The starting design is a 67-residue helical minibinder set against a bacterial YprB ribonuclease H-like domain-containing protein. All structures and binding effects described here are computed, not measured.

Target sequence: MLERTFLHIPGVGATTERSLWQQGCENWDHLLADADRFTYGAVERDVMYEVIRRSRSALSEGRAAFFRYGLGMRESWRAFPEFRHRCVYLDIETDGGQTGASITTIGLYDGSEYTCLVKGKDLDRFPEIISRYGYIVTFFGAGFDIPMIQKRFKGLMLDQLHLDLCPTLRRLGYRGGLKKIERQLGIARGADTDGLDGLDAIRLWRRYTTLGDDGALDTLVAYNREDVVNMERLAEIAYDGLRTQTLLA

Starting binder: DQAIKEQMIEMMEIMLEQLEDNPHGTEEEIAALKAEYNAQAPDPDVSVAELRETHDKVFNLYDKDLK

Predicted starting complex, target first:
Amino acid sequence: MLERTFLHIPGVGATTERSLWQQGCENWDHLLADADRFTYGAVERDVMYEVIRRSRSALSEGRAAFFRYGLGMRESWRAFPEFRHRCVYLDIETDGGQTGASITTIGLYDGSEYTCLVKGKDLDRFPEIISRYGYIVTFFGAGFDIPMIQKRFKGLMLDQLHLDLCPTLRRLGYRGGLKKIERQLGIARGADTDGLDGLDAIRLWRRYTTLGDDGALDTLVAYNREDVVNMERLAEIAYDGLRTQTLLA
Amino acid sequence: DQAIKEQMIEMMEIMLEQLEDNPHGTEEEIAALKAEYNAQAPDPDVSVAELRETHDKVFNLYDKDLK
Repeated sequence: MLERTFLHIPGVGATTERSLWQQGCENWDHLLADADRFTYGAVERDVMYEVIRRSRSALSEGRAAFFRYGLGMRESWRAFPEFRHRCVYLDIETDGGQTGASITTIGLYDGSEYTCLVKGKDLDRFPEIISRYGYIVTFFGAGFDIPMIQKRFKGLMLDQLHLDLCPTLRRLGYRGGLKKIERQLGIARGADTDGLDGLDAIRLWRRYTTLGDDGALDTLVAYNREDVVNMERLAEIAYDGLRTQTLLA
Repeated sequence: DQAIKEQMIEMMEIMLEQLEDNPHGTEEEIAALKAEYNAQAPDPDVSVAELRETHDKVFNLYDKDLK
């Protein structure tokens, strides 16, 4: 979808982008071959060429920040296939507090390996680890996880592309919490974490810290792992659904 | 800027919807935040700072009910 995108050009919106597709300007290569074949509102031809040339350069060099700022949060889904090899699925747990010190775990799944950073153990590794990725997938992370992370790691710049599955799946008619949406889509969870929620995560952390219950930490980590692993399937569904909706509109 | 405002408005809508389905805090607190949201969301002149203040109030109430 990314190389079919024109709405990141200043003065080009969704209506102009769709018009370009209908005129036979299906991708960046078609525009760069001869922009004079197409109409695109009041935008200057040289602006069209310059932005698309920069877009190709940014893609070939893997410059996620270029697309983060050009697409914004709402349209970051368009780059998911092109940046999927540098993608991380991210989920935090808290002790129920509202400060940066309240983060208990940060789960990171890259499509192959799961890493769980734990408060009092290795949570401070997060800035170095997250810098390896150009694309972040969360569920409601824009409203919760990212603000909490920024409270914990003040001054950390998170300029990755960000697919927030919560508002994204709402655009496809899937509303509610992660578990409700998983049930609607037939995504199963393990029996030992089925029925757990954020309040259970708080109780498990309390057992770990107050009673030394290492099994409670293991359960908390297993709960977090399932959330991030399931986000990969949800990201595929969200991308495919939005691509179909966008091309058919 | 406008993109930041739109994101905060969307996030607040989601949090307020979740609070209706699974209430946390008092009915009076939720109603006051909904009134604040309803006044700001359609206002093209609302500042990023005003939206962030309301967002943080909604977030603080929502956080106890996450996921």

On binder helix 1, Met11, Ile14 and Met15 gather around target Phe140, Glu10 rests on target Pro167, and Glu17 pairs with target Arg170 and Arg175. From helix 3, Phe59 meets target Phe144 and Met148, while Tyr62 touches Phe140. The binder's terminal Lys67 forms a salt bridge with target Asp91.

Each design mutates the template, meaning the best design so far. Throughout, residues numbered up to 67 are the binder's, and higher numbers are the target's.

## Design 1

Problem: What does E10G do in helix 1?

Solution: Predicted affinity decreases. Glu10 lay against target Pro167, and the mutant has no reliable pose. Glycine removes that side chain and may also loosen the helix.

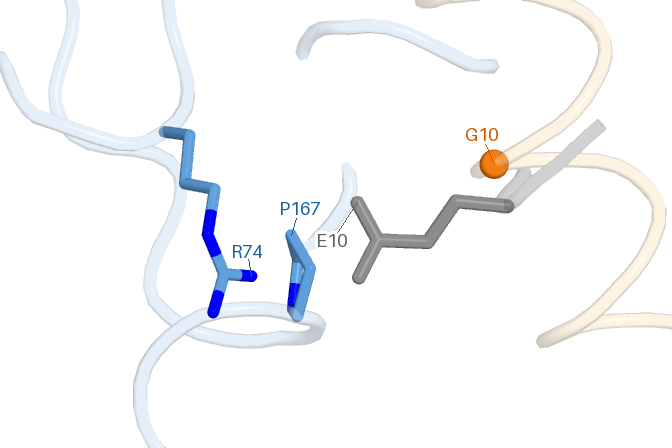
E10G near target Arg74 and Pro167, with the old side chain gray, the new residue orange and the target blue. These views use one predicted model apiece and draw its polar contacts as dashes; a bond that most other predictions lack is treated as absent in the text.

## Design 2

Problem: How do E17I and L66K fare together?

Solution: They lower predicted affinity, leaving the binder's placement uncertain. Isoleucine cannot keep Glu17's salt bridges to target Arg170 and Arg175. That is a plausible cause, since Leu66 had no stable contact, but the new lysine may contribute.

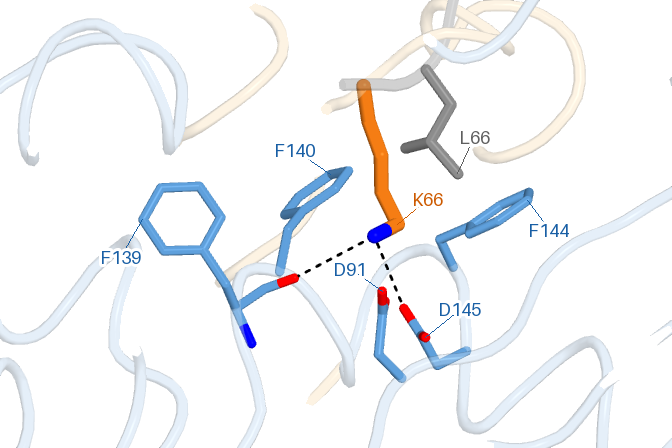
L66K near target Asp91, Phe140, Phe144 and Asp145.

## Design 3

Problem: What follows from M11F with N60A?

Solution: Predicted affinity increases, and this becomes the template. Phe11 keeps methionine's contacts with target Phe140, Ala142 and Gly143, though not Pro167. Ala60 settles against target Gln98, which asparagine only grazed. Elsewhere, Gln18 reaches target Gly177 and Asp63 meets Gly96. Aromatic packing, alanine's compact fit or both could be responsible.

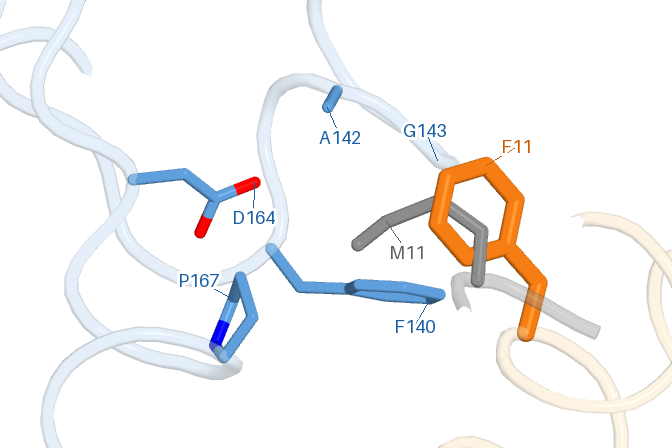
M11F beside target Phe140, Ala142 and Gly143.

## Design 4

Problem: What happens with D63A in helix 3?

Solution: A large increase in predicted affinity makes this the template. Asp63 hydrogen-bonded to target Thr94 and touched Gly96 and Phe144; alanine keeps only Phe144. Binder His24 gains target Asp197 and Leu199, while Lys67 trades a salt bridge with Glu93 for a hydrogen bond to the Ile92 backbone. Removing a negative charge near the target's acidic residues probably outweighs the lost contacts.

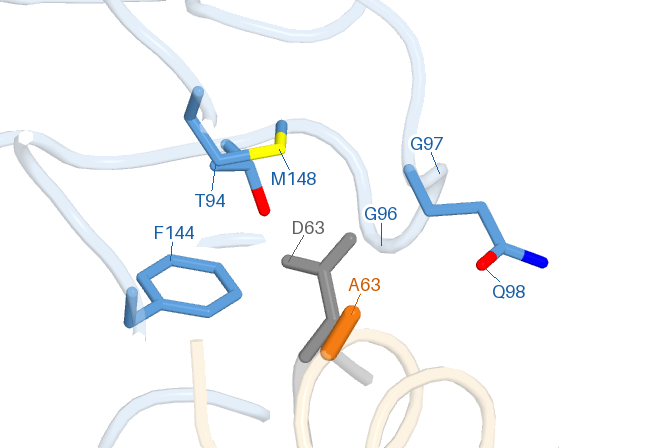
D63A among target Thr94, Gly96 and Phe144.

## Design 5

Problem: Does A32E in helix 2 matter?

Solution: Predicted affinity holds about level, and the template stays. Neither residue has a lasting target contact. A salt bridge appears between binder Glu13 and target Arg175, without evident benefit.

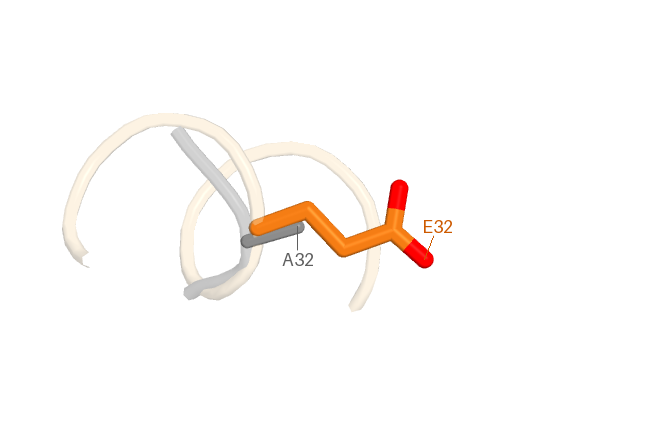
A32E, with no target residue close enough to draw.

## Design 6

Problem: What is the effect of F11Y plus I14Q?

Solution: Predicted affinity decreases sharply, and no dependable pose emerges. Phe11 covered target Phe140, Ala142 and Gly143, while Ile14 lay against Phe140, Cys166 and Arg170. Both mutations add polar groups that are probably costly to bury here, though their effects cannot be separated.

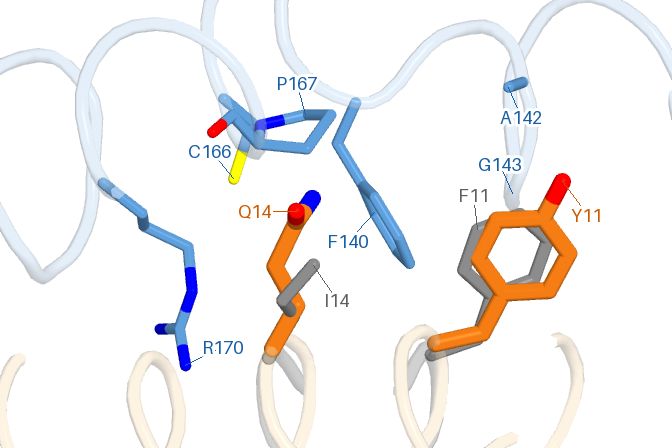
F11Y and I14Q laid onto the template's pose, near target Phe140, Ala142 and Cys166.

## Design 7

Problem: How does the binder respond to E10W and K67V?

Solution: Predicted affinity falls steeply, with no trustworthy placement. Glu10 only brushed target Pro167, but Lys67 formed salt bridges with Asp91 and Asp145 and hydrogen bonds with Ile92 and Thr94. Valine cannot pair with those acids, and tryptophan's bulk may add its own cost.

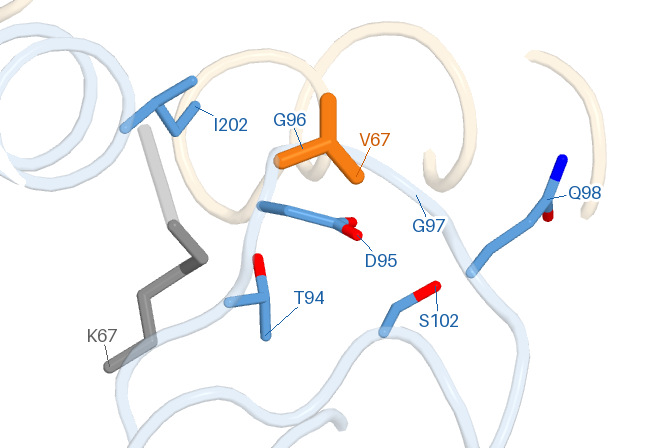
K67V laid onto the template's pose, near target Thr94, Gly96 and Ile202.

## Design 8

Problem: What comes of combining F11W and N22Y?

Solution: The decrease in predicted affinity is large, and the binder sits differently. Trp11 retains phenylalanine's partners and adds target Met73. Tyr22 leans on target Arg175, giving up asparagine's hydrogen bond to Asp197. Either larger ring may be hard to fit into the earlier arrangement.

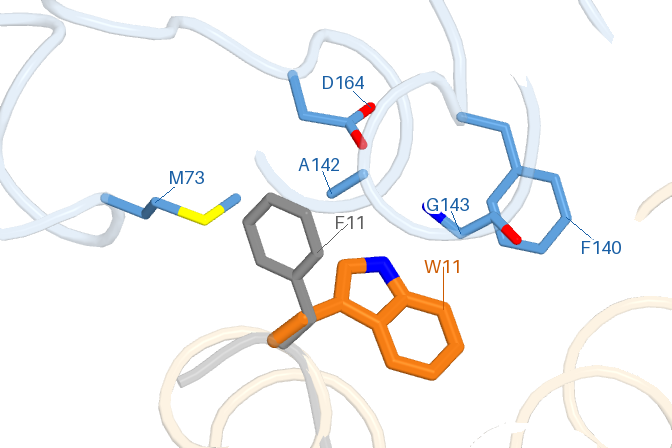
F11W near target Met73, Phe140 and Ala142, with the old binder laid onto the new pose.

## Design 9

Problem: What does I14N do alone?

Solution: It greatly decreases predicted affinity, and the pose becomes uncertain. Isoleucine's hydrocarbon fitted against target Phe140, Cys166 and Arg170. Asparagine is polar and less suited to helices, so this single mutation suggests a need for nonpolar packing here.

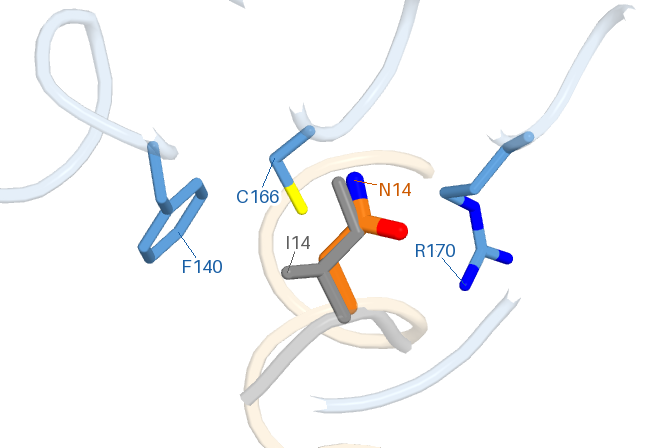
I14N laid onto the template's pose, beside target Phe140, Cys166 and Arg170.

## Design 10

Problem: Where do A63P and K67R lead?

Solution: Predicted affinity drops markedly as the pose shifts. Pro63 loses alanine's contact with target Phe144, and Arg67 merely skims that ring, without lysine's salt bridges. Binder Ile14 also leaves target Phe140. Proline may distort helix 3 and displace the terminus, although this pair alone cannot establish that.

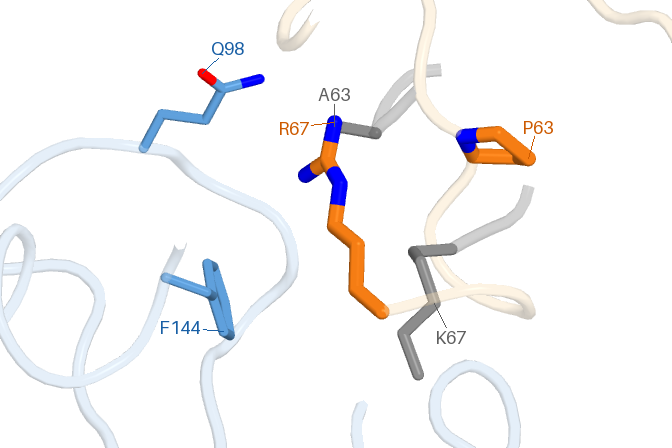
A63P and K67R near target Gln98 and Phe144, with the old binder laid onto the new pose.

## Design 11

Problem: What if F11D accompanies F59I?

Solution: Predicted affinity decreases greatly. Asp11 keeps target Phe140 but loses Ala142 and Gly143; Ile59 keeps Phe144 but loses Gln98 and Met148. Reduced packing and a charge on a nonpolar surface are both likely costs.

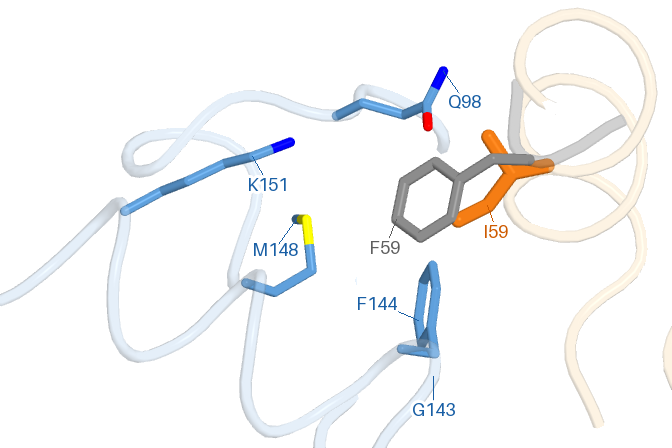
F59I near target Gln98, Phe144 and Met148.

## Design 12

Problem: How do D65L and L66I affect the end of helix 3?

Solution: They increase predicted affinity, and both enter the template. The old residues made only glancing contact. Now Leu65 lies against target Leu199, and the Ile66 backbone hydrogen-bonds to that of Gly198. Binder Lys67 gains packing on target Ile92 but loses its bonds to Thr94. A closer, more hydrophobic fit may explain the pair's gain.

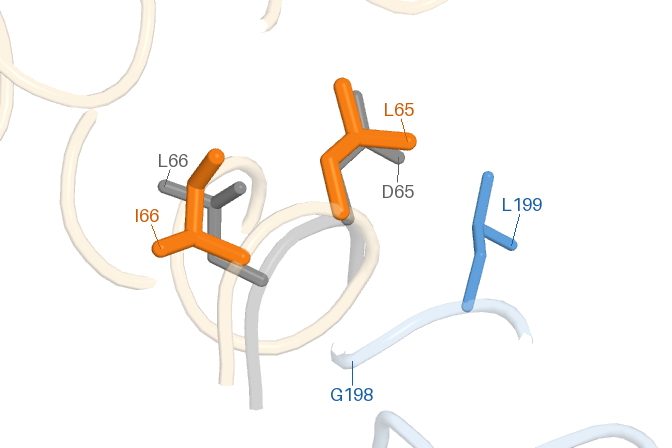
D65L and L66I beside target Gly198 and Leu199.

## Design 13

Problem: What does D56T change?

Solution: Predicted affinity is essentially unchanged, so Asp56 stays. Both side chains only graze target Gln98, suggesting a peripheral position.

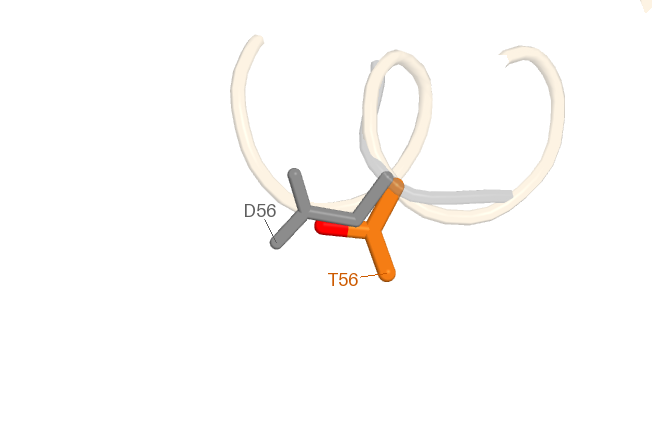
D56T, with no target residue near enough to show.

## Design 14

Problem: What results from E17N with Y62N?

Solution: Predicted affinity decreases, and the binder shifts. Asn17 touches target Arg170 but lacks glutamate's salt bridges. Asn62 keeps target Phe140 and bonds to the Gly143 backbone, but loses Phe144. Binder Phe11 slips off Phe140 and Gly143. New polar contacts from Gln7 and Glu10 apparently fail to compensate.

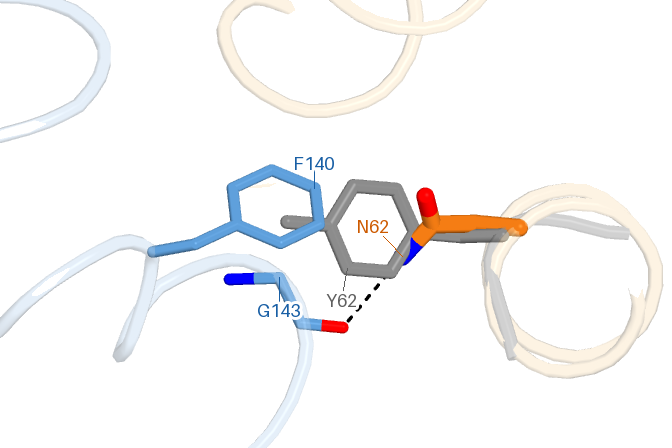
Y62N near target Phe140 and Gly143, with the old binder laid onto the new pose.

## Design 15

Problem: Does L65V make a difference?

Solution: Predicted affinity stays about the same, and the template keeps leucine. Valine scarcely reaches target Leu199, and the backbone bond from Ile66 to target Gly198 disappears, as does Lys67's packing on Ile92. Those contacts therefore do not fully explain the gain in design 12.

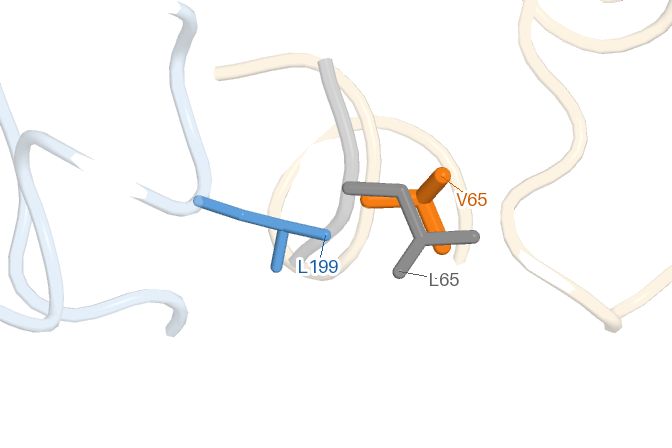
L65V beside target Leu199.

## Design 16

Problem: How does E17Q with Q18R compare?

Solution: Predicted affinity is far lower. Gln17 offers a hydrogen bond to target Arg170 in place of salt bridges to Arg170 and Arg175. Arg18 rests on target Gly176 and Gly177, as glutamine did. Together they make helix 1 more positive beside a basic surface, which probably repels it.

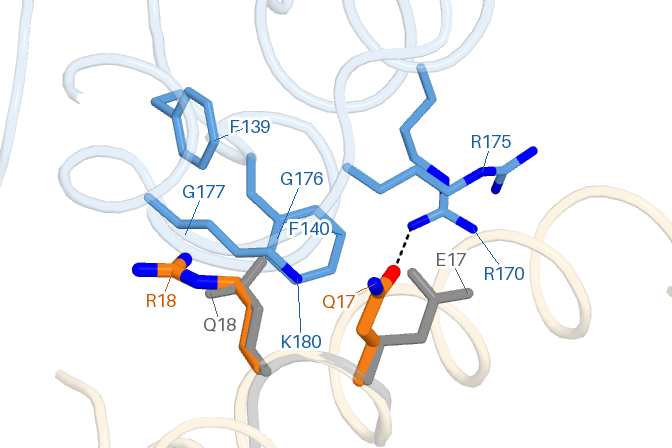
E17Q and Q18R near target Arg170, Arg175, Gly176 and Gly177.

## Design 17

Problem: What does K67R do by itself?

Solution: Predicted affinity barely moves, and Lys67 stays. Arginine preserves the salt bridges to target Asp91 and Asp145, still touches Phe144, and hydrogen-bonds to the Ile92 backbone. Either positive residue seems to serve, pointing to proline as the likelier cause in design 10.

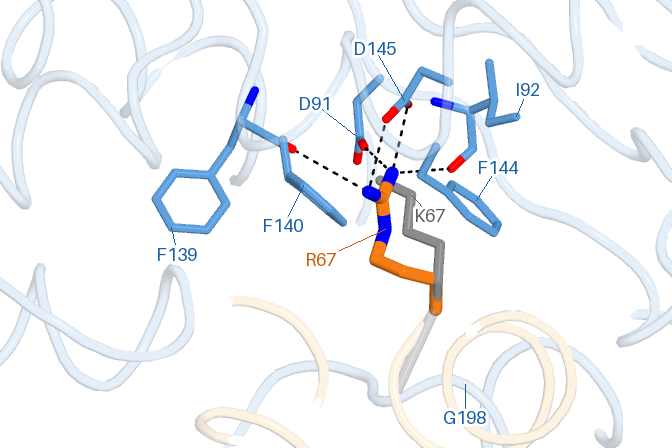
K67R among target Asp91, Ile92, Phe144 and Asp145.

## What the target favors

The best overall is design 12, carrying M11F, N60A, D63A, D65L and L66I. Its modelled interface is confident, and its predicted affinity is far above the start's.

Final binder: DQAIKEQMIEFMEIMLEQLEDNPHGTEEEIAALKAEYNAQAPDPDVSVAELRETHDKVFALYAKLIK

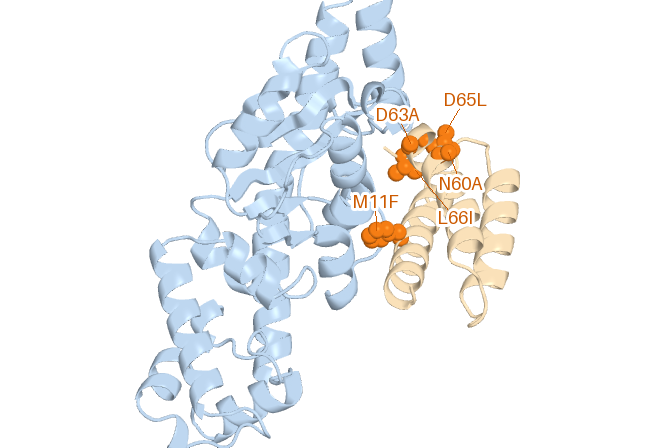
The final complex, with the target pale blue, the binder pale orange and side chains that differ from the start as orange spheres.

The predictions favor a nonpolar core over target Phe140 and Phe144: phenylalanine at binder position 11, isoleucine at 14 and small, uncharged alanine at 63. Aromatic rings at 59 and 62 and hydrophobic residues at 65 and 66 also appear useful, though that evidence comes from paired mutations.

Around this core they favor complementary charges, with glutamate at 17 facing target Arg170 and Arg175, and lysine or arginine at 67 facing target Asp91 and Asp145. Positions 32 and 56 tolerate the changes tried. The predictions argue against polar or oversized residues at 11, polar residues at 14, added positive charge around 17 and 18, glycine at 10, and aspartate or proline at 63.